The target is Head decoration protein.

Target sequence: MAEITRDINYTTENELVIGVDAKTSNVLPTTATAYKRGDVVVVDGATNVATHPETATGYHAIIAQDVSVEQATSHAASGIEIPVYVGGEFNAFECSVNGTKLDKAGRLLARAYATNAGLSLTLKLPAGIEDK

Starting binder: SDLFQKYAKPIQRFFKSADELLEKEGISDDEIERLFDKIISILFKRMDKEAKKIENSGDDEAVQKFLDKEAEKIVKEVLNQ

The structures here are computed, not measured, so every effect on binding is a prediction.

Trial 1 scores the F4M, E70L variant, and the predicted verdict is beneficial. In the binder's N-terminal loop, M4 lies against target A112, Y113 and N116 just as the phenylalanine did, and binder S1 picks up target A117. A flexible methionine may settle into this patch more easily than a rigid ring. Position 70, in helix 3, stays off the target, but L70 could still contribute. Both substitutions carry forward.

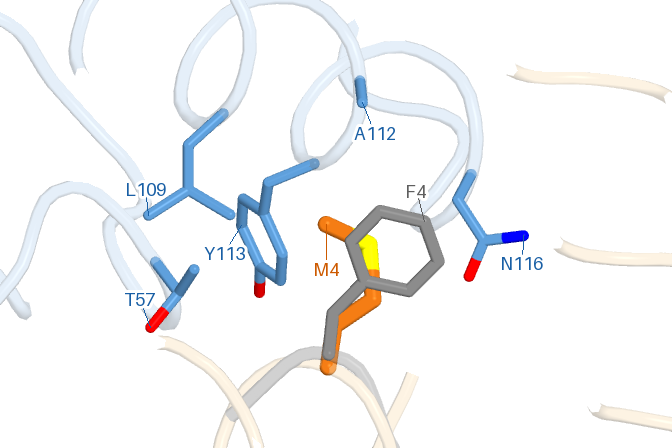
F4M beside target A112, Y113 and N116, with the old side chain in gray, the new one in orange and target residues in blue. Only one of the repeated predictions is pictured each time, with dashes for its possible hydrogen bonds; the discussion ignores those that don't recur across predictions.

As for D19L with D30R in trial 2, the binder is predicted to end up binding worse. D19, in helix 1, forms a salt bridge with target K104. Leucine still touches K104 and reaches A105, but cannot pair with the charge, and binder Q5, A8 and I11 lose contacts too. Position 30, in helix 2, only grazes the target either way, so the missing salt bridge is the likelier cause. Neither substitution is kept.

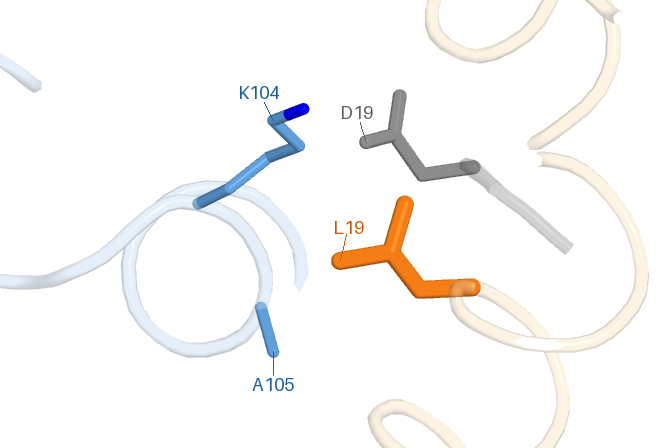
D19L next to target K104 and A105.

In trial 3, predicted binding under A8G and Q12E is preserved. Both sit in helix 1. A8 rests on target T55, whereas glycine only brushes T55, T57 and L109. E12 keeps the glutamine's contacts with target A105, G106 and L109, but brings a negative charge near D103. The effects may be small or may cancel, and the best design so far is unchanged.

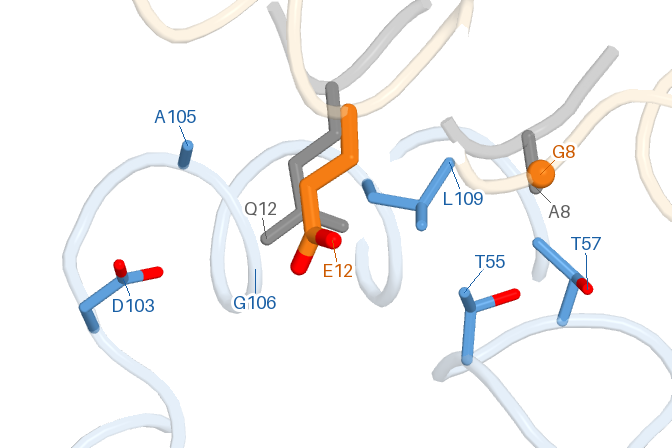
Q12E and A8G with target T55, T57, D103, A105, G106 and L109.

Trial 4 scores Q12E together with D30R, and the prediction comes out beneficial. E12 lies on target A105 and L109, still close to the like charge of D103, while R30 merely skims target A127, as the aspartate did. The contacts offer no clear reason for the gain. Both substitutions carry forward, and the tolerance of R30 here strengthens the case against L19 in trial 2.

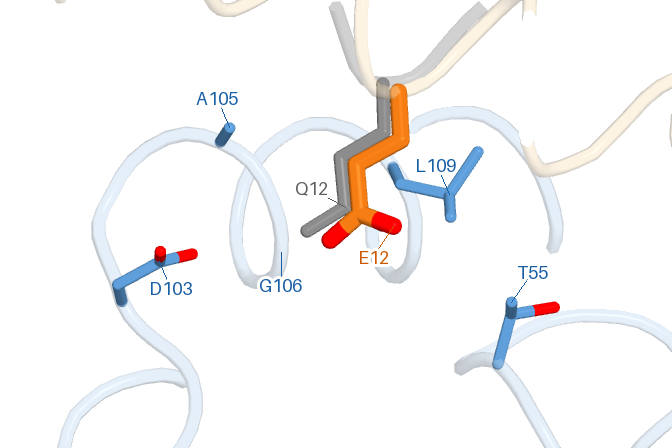
Q12E among target T55, D103, A105, G106 and L109.

As for F15L with R30Q in trial 5, the model has the binder binding worse. The ring of F15, in helix 1, spans target A105, L108, L109 and A112. The smaller leucine reaches only L108 and L109, and binder I11 comes off L109. This helical surface of the target probably needs a broad hydrophobic cover, though Q30 also gives up a faint contact with target A127. The pair is dropped.

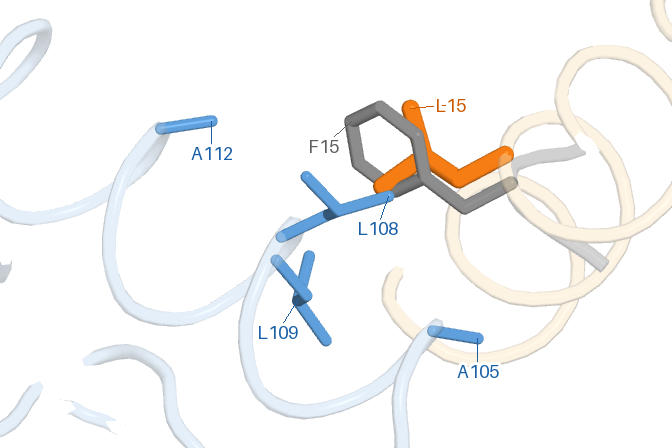
F15L against target A105, L108, L109 and A112.

In trial 6, predicted binding under A8T, E12F, D19N and R30Q is severely impaired. The model cannot place the binder reliably, so there are no new contacts to read. Threonine adds a branch where A8 meets target T55, phenylalanine adds bulk by target A105 and L109, and asparagine removes the charge that pairs with target K104. Any of these could matter, and none of the four is kept.

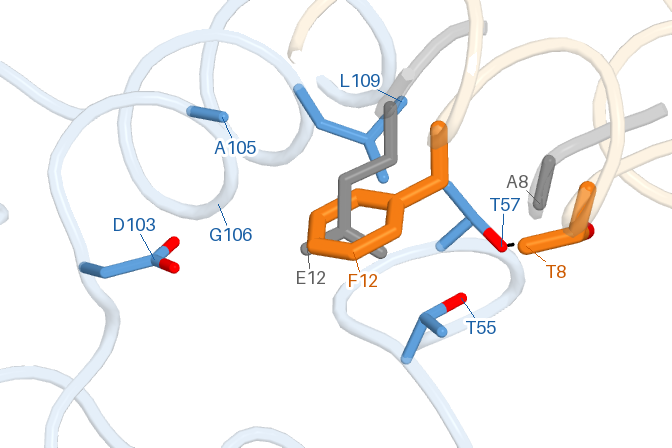
E12F and A8T with target T55, T57, D103, A105, G106 and L109.

Trial 7 scores the E12K, F44Y variant, with a computed verdict of detrimental. K12 replaces the like-charge pairing at target D103 with a salt bridge and stays on A105 and L109, which looks attractive on paper. In helix 2, however, F44 touches target A112 and N116, while tyrosine keeps only N116. Binder K9 also leaves target T55. The new salt bridge evidently does not make up for the rest, and both substitutions are discarded.

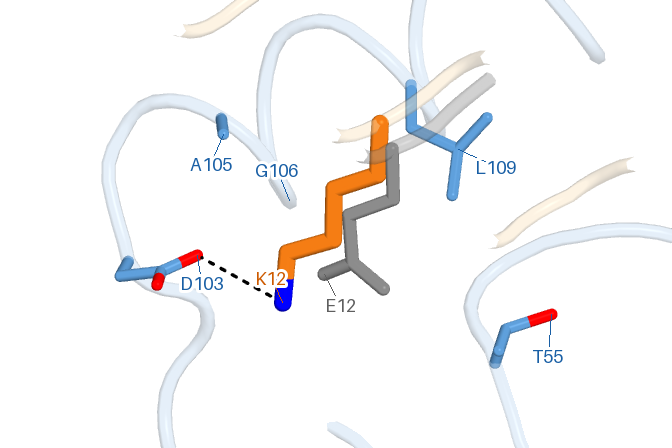
E12K near target D103, A105 and L109.

As for Q5P, A8G, E33D and D60K in trial 8, the binder is expected to bind better. P5 keeps the glutamine's contacts with target G58 and Y113, and may stiffen the binder's loop. G8 trades packing on target T55 for light touches on T55, T57 and L109. In helix 2, position 33 shifts from grazing target L125 to grazing E130, and F44 gains target T115. K60, in helix 3, is away from the interface. The credit cannot be divided, and all four carry forward.

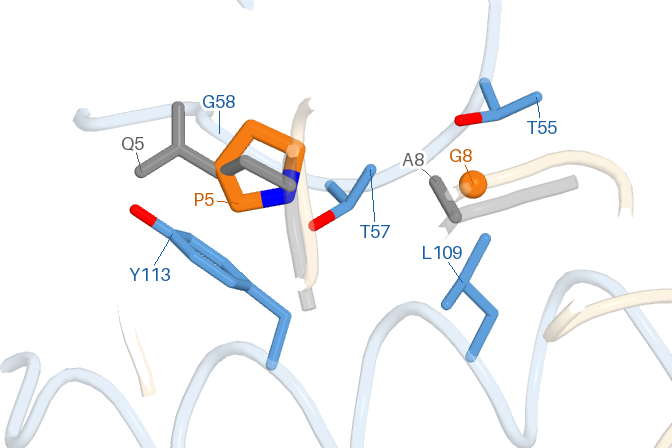
Q5P and A8G with target T55, T57, G58, L109 and Y113.

In trial 9, modelled binding under M4H, G8Y, E12Y and D29H is badly impaired. No dependable complex emerges. Histidine puts a polar ring where M4 lay on target A112 and Y113, and the tyrosines add bulk to the face of helix 1 that meets target T55 and L109. D29 was only skimming target E130 and K132. Crowding is a plausible but unproven explanation, and the set is dropped.

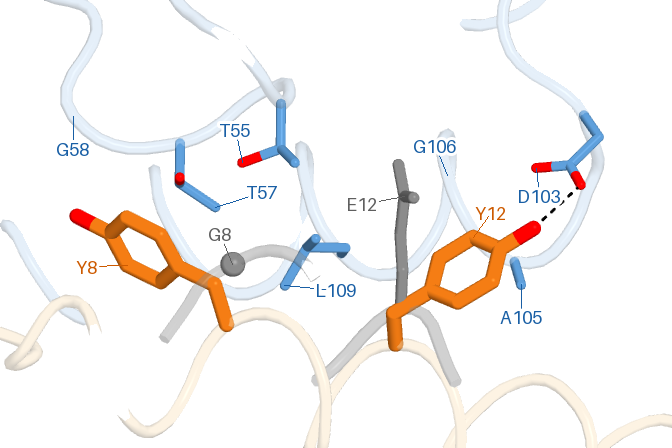
E12Y and G8Y with target T55, T57, D103, A105 and L109.

Trial 10 scores P5G with E12V, and the predicted verdict is strongly detrimental. Proline sat against target G58 and Y113, while glycine hardly reaches T57 and Y113 and probably loosens the loop. The short, branched V12 keeps target L109 but loses A105 and G106. Binder K16 picks up A105, but K9 leaves target E54. Removing the like charge near target D103 is again not enough, and neither substitution stays.

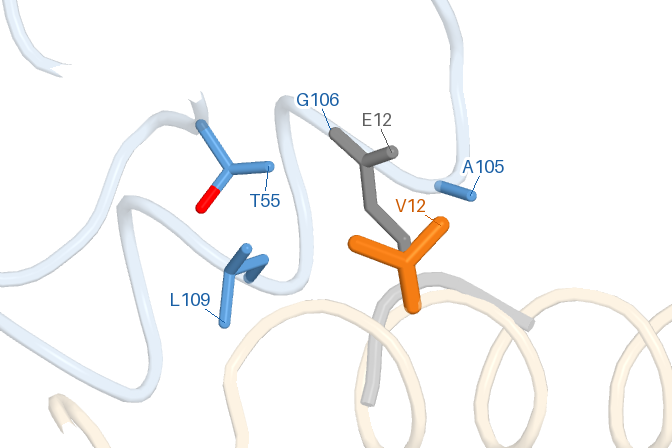
E12V beside target T55, A105, G106 and L109.

As for M4I with F44Y in trial 11, the binder is predicted to bind much worse. I4 holds only target Y113, giving up A112 and N116, so shape seems to matter here as well as hydrophobicity. Y44 hydrogen bonds to the backbone of target A112 and touches A112 and N116, but loses T115. Both variants containing Y44 fall behind, which casts suspicion on it without isolating it. The pair is discarded.

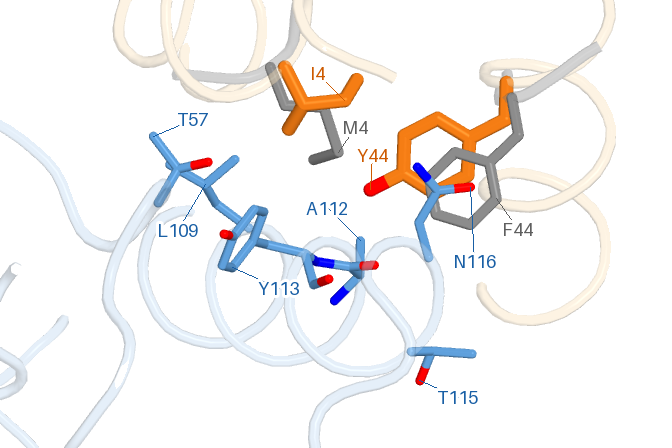
M4I and F44Y around target A112, Y113, T115 and N116.

In trial 12, predicted binding under L3D and E25G is severely impaired. Neither binder L3, in the loop, nor E25, in helix 1, has a lasting contact with the target, yet the variant cannot be docked with confidence. Contacts do not explain this. Glycine may destabilize the helix, or aspartate may disturb the loop next to M4. Neither is kept.

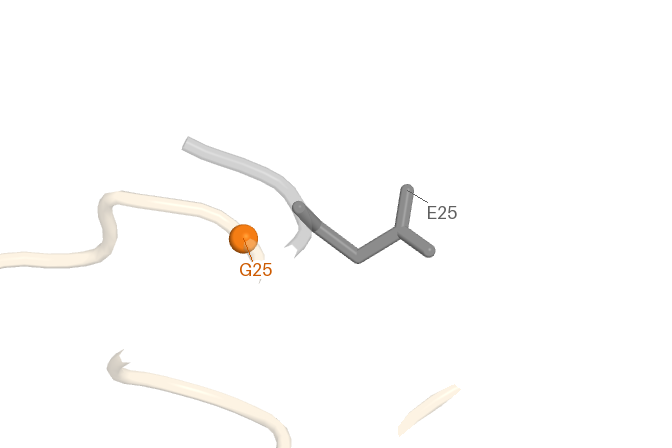
E25G, with no target residue close enough to be drawn.

Trial 13 scores the S1Q, G8H variant, and the model finds it strongly detrimental. The backbone hydrogen bond between binder position 1 and target N116 disappears. H8 rests on target T55, but binder P5, K9 and F15 lose target G58, E54 and A105, respectively, as though the ring were propping the helix away. New salt bridges from binder E23 to target K104 and binder D33 to target R111 do not compensate, and both substitutions are dropped.

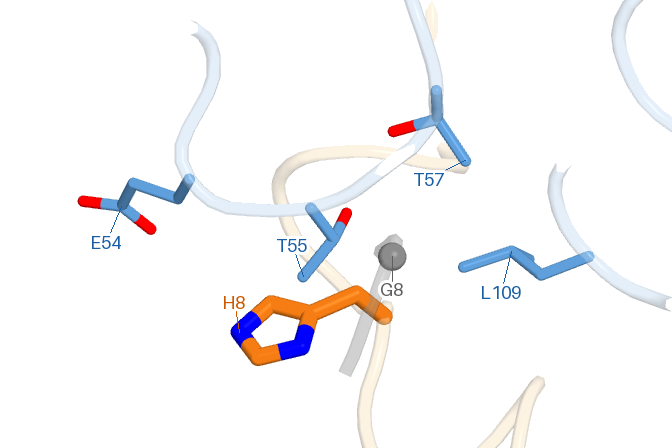
G8H beside target E54, T55, T57 and L109.

As for E12D with F15W in trial 14, the binder is expected to bind far worse. The model finds no trustworthy arrangement for the complex. Aspartate keeps the charge near target D103 with less reach toward A105 and L109, and tryptophan may be too large for the space F15 fills over target L108 and A112. The best design so far stands.

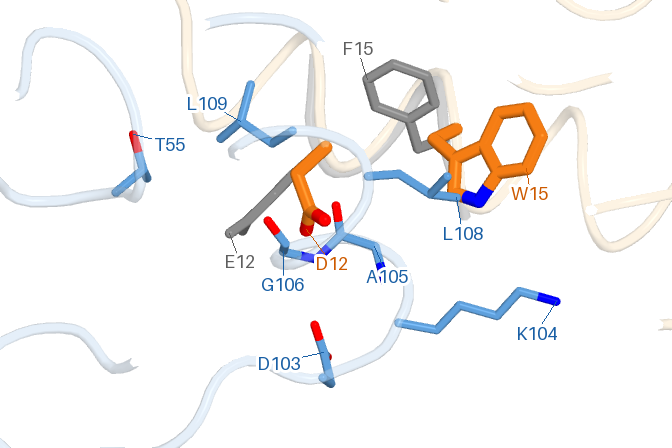
F15W and E12D, laid onto the earlier design's pose, with target D103, A105, L108 and L109.

In trial 15, computed binding under M4Y and R30D is impaired. Y4 keeps the methionine's contacts with target A112, Y113 and N116, and adds L109 and a backbone hydrogen bond with T57, so extra contacts do not guarantee a gain. D30 loses the arginine's light touch on target E130, and an acid may be unwelcome near that glutamate. Either substitution could be responsible, and neither stays.

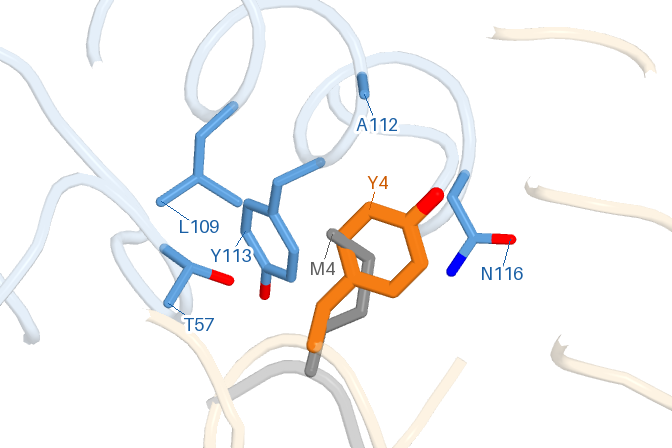
M4Y with target T57, L109, A112, Y113 and N116.

Trial 16 scores S1T with E12H, and the predicted verdict is inconsequential. T1 retains the backbone hydrogen bond with target N116. H12 hydrogen bonds to target D103 and stays on A105, but lets go of G106 and L109, so a better polar match may be offset by poorer packing. The best design so far is unchanged.

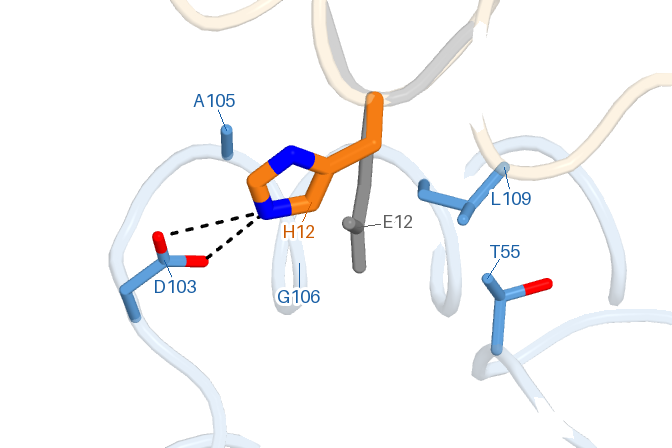
E12H near target D103, A105, G106 and L109.

As for I11L with V78I in trial 17, the binder is predicted to end up binding better. L11 sits on target L109 as the isoleucine did, and leucine's greater preference for helices may help helix 1. I78, in helix 3, does not engage the target. Binder R30 now forms a salt bridge with target E130, though which substitution brings this about is unclear. Both are kept.

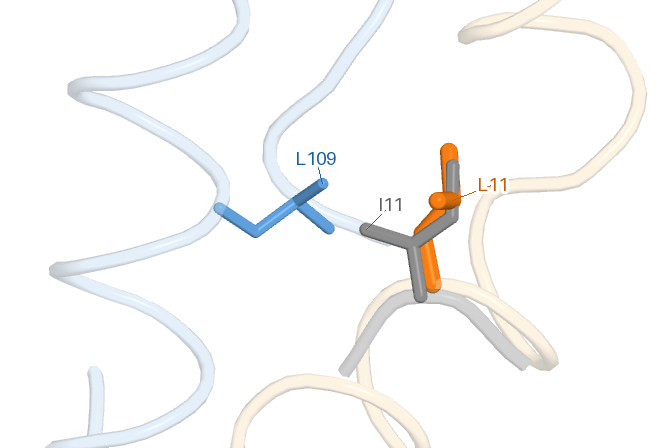
I11L against target L109.

The trial 17 design is the overall best, with a confidently modelled interface and far better predicted binding than the start. It carries F4M, Q5P, A8G, I11L, Q12E, D30R, E33D, D60K, E70L and V78I.

Final binder: SDLMPKYGKPLERFFKSADELLEKEGISDREIDRLFDKIISILFKRMDKEAKKIENSGDKEAVQKFLDKLAEKIVKEILNQ

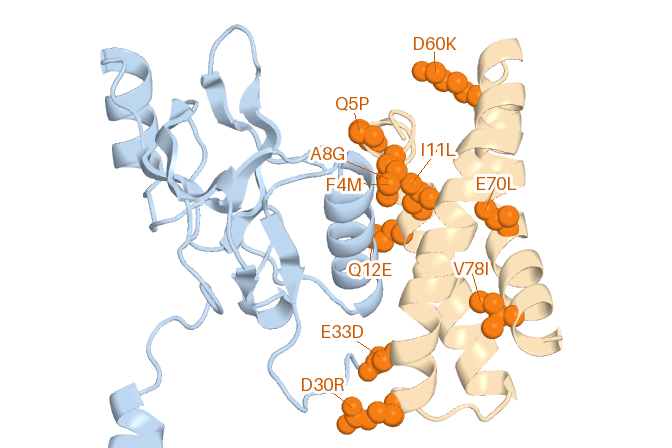
The final complex, with the target in pale blue, the binder in pale orange and side chains that differ from the start as orange spheres.

The predictions favor a binder that covers the target's helical surface from A105 to N116 with well-fitted hydrophobic side chains. Binder F15 spans target A105, L108, L109 and A112, supported by L11 on L109, F36 on L108, I40 on A112 and F44 on A112, T115 and N116. In the binder's loop, methionine at 4 and proline at 5 meet target Y113, and S1 makes a backbone hydrogen bond with N116. Position 8 does best small, as glycine or alanine, while position 12 accepts glutamate, glutamine or histidine.

Around that core, the favored design pairs charges: binder D19 and D33 with target K104, binder D37 with target R111, binder R30 with target E130, and binder D29 with target K132.

The models argue against larger side chains at binder position 8, leucine or tryptophan at 15, tyrosine at 44, isoleucine, histidine or tyrosine at 4, glycine at 5, short or large aromatic side chains at 12, and losing the acid at 19. Even L3D with E25G, away from the contacts, is predicted to be costly. Every substitution was tested alongside others, so these preferences remain inferences.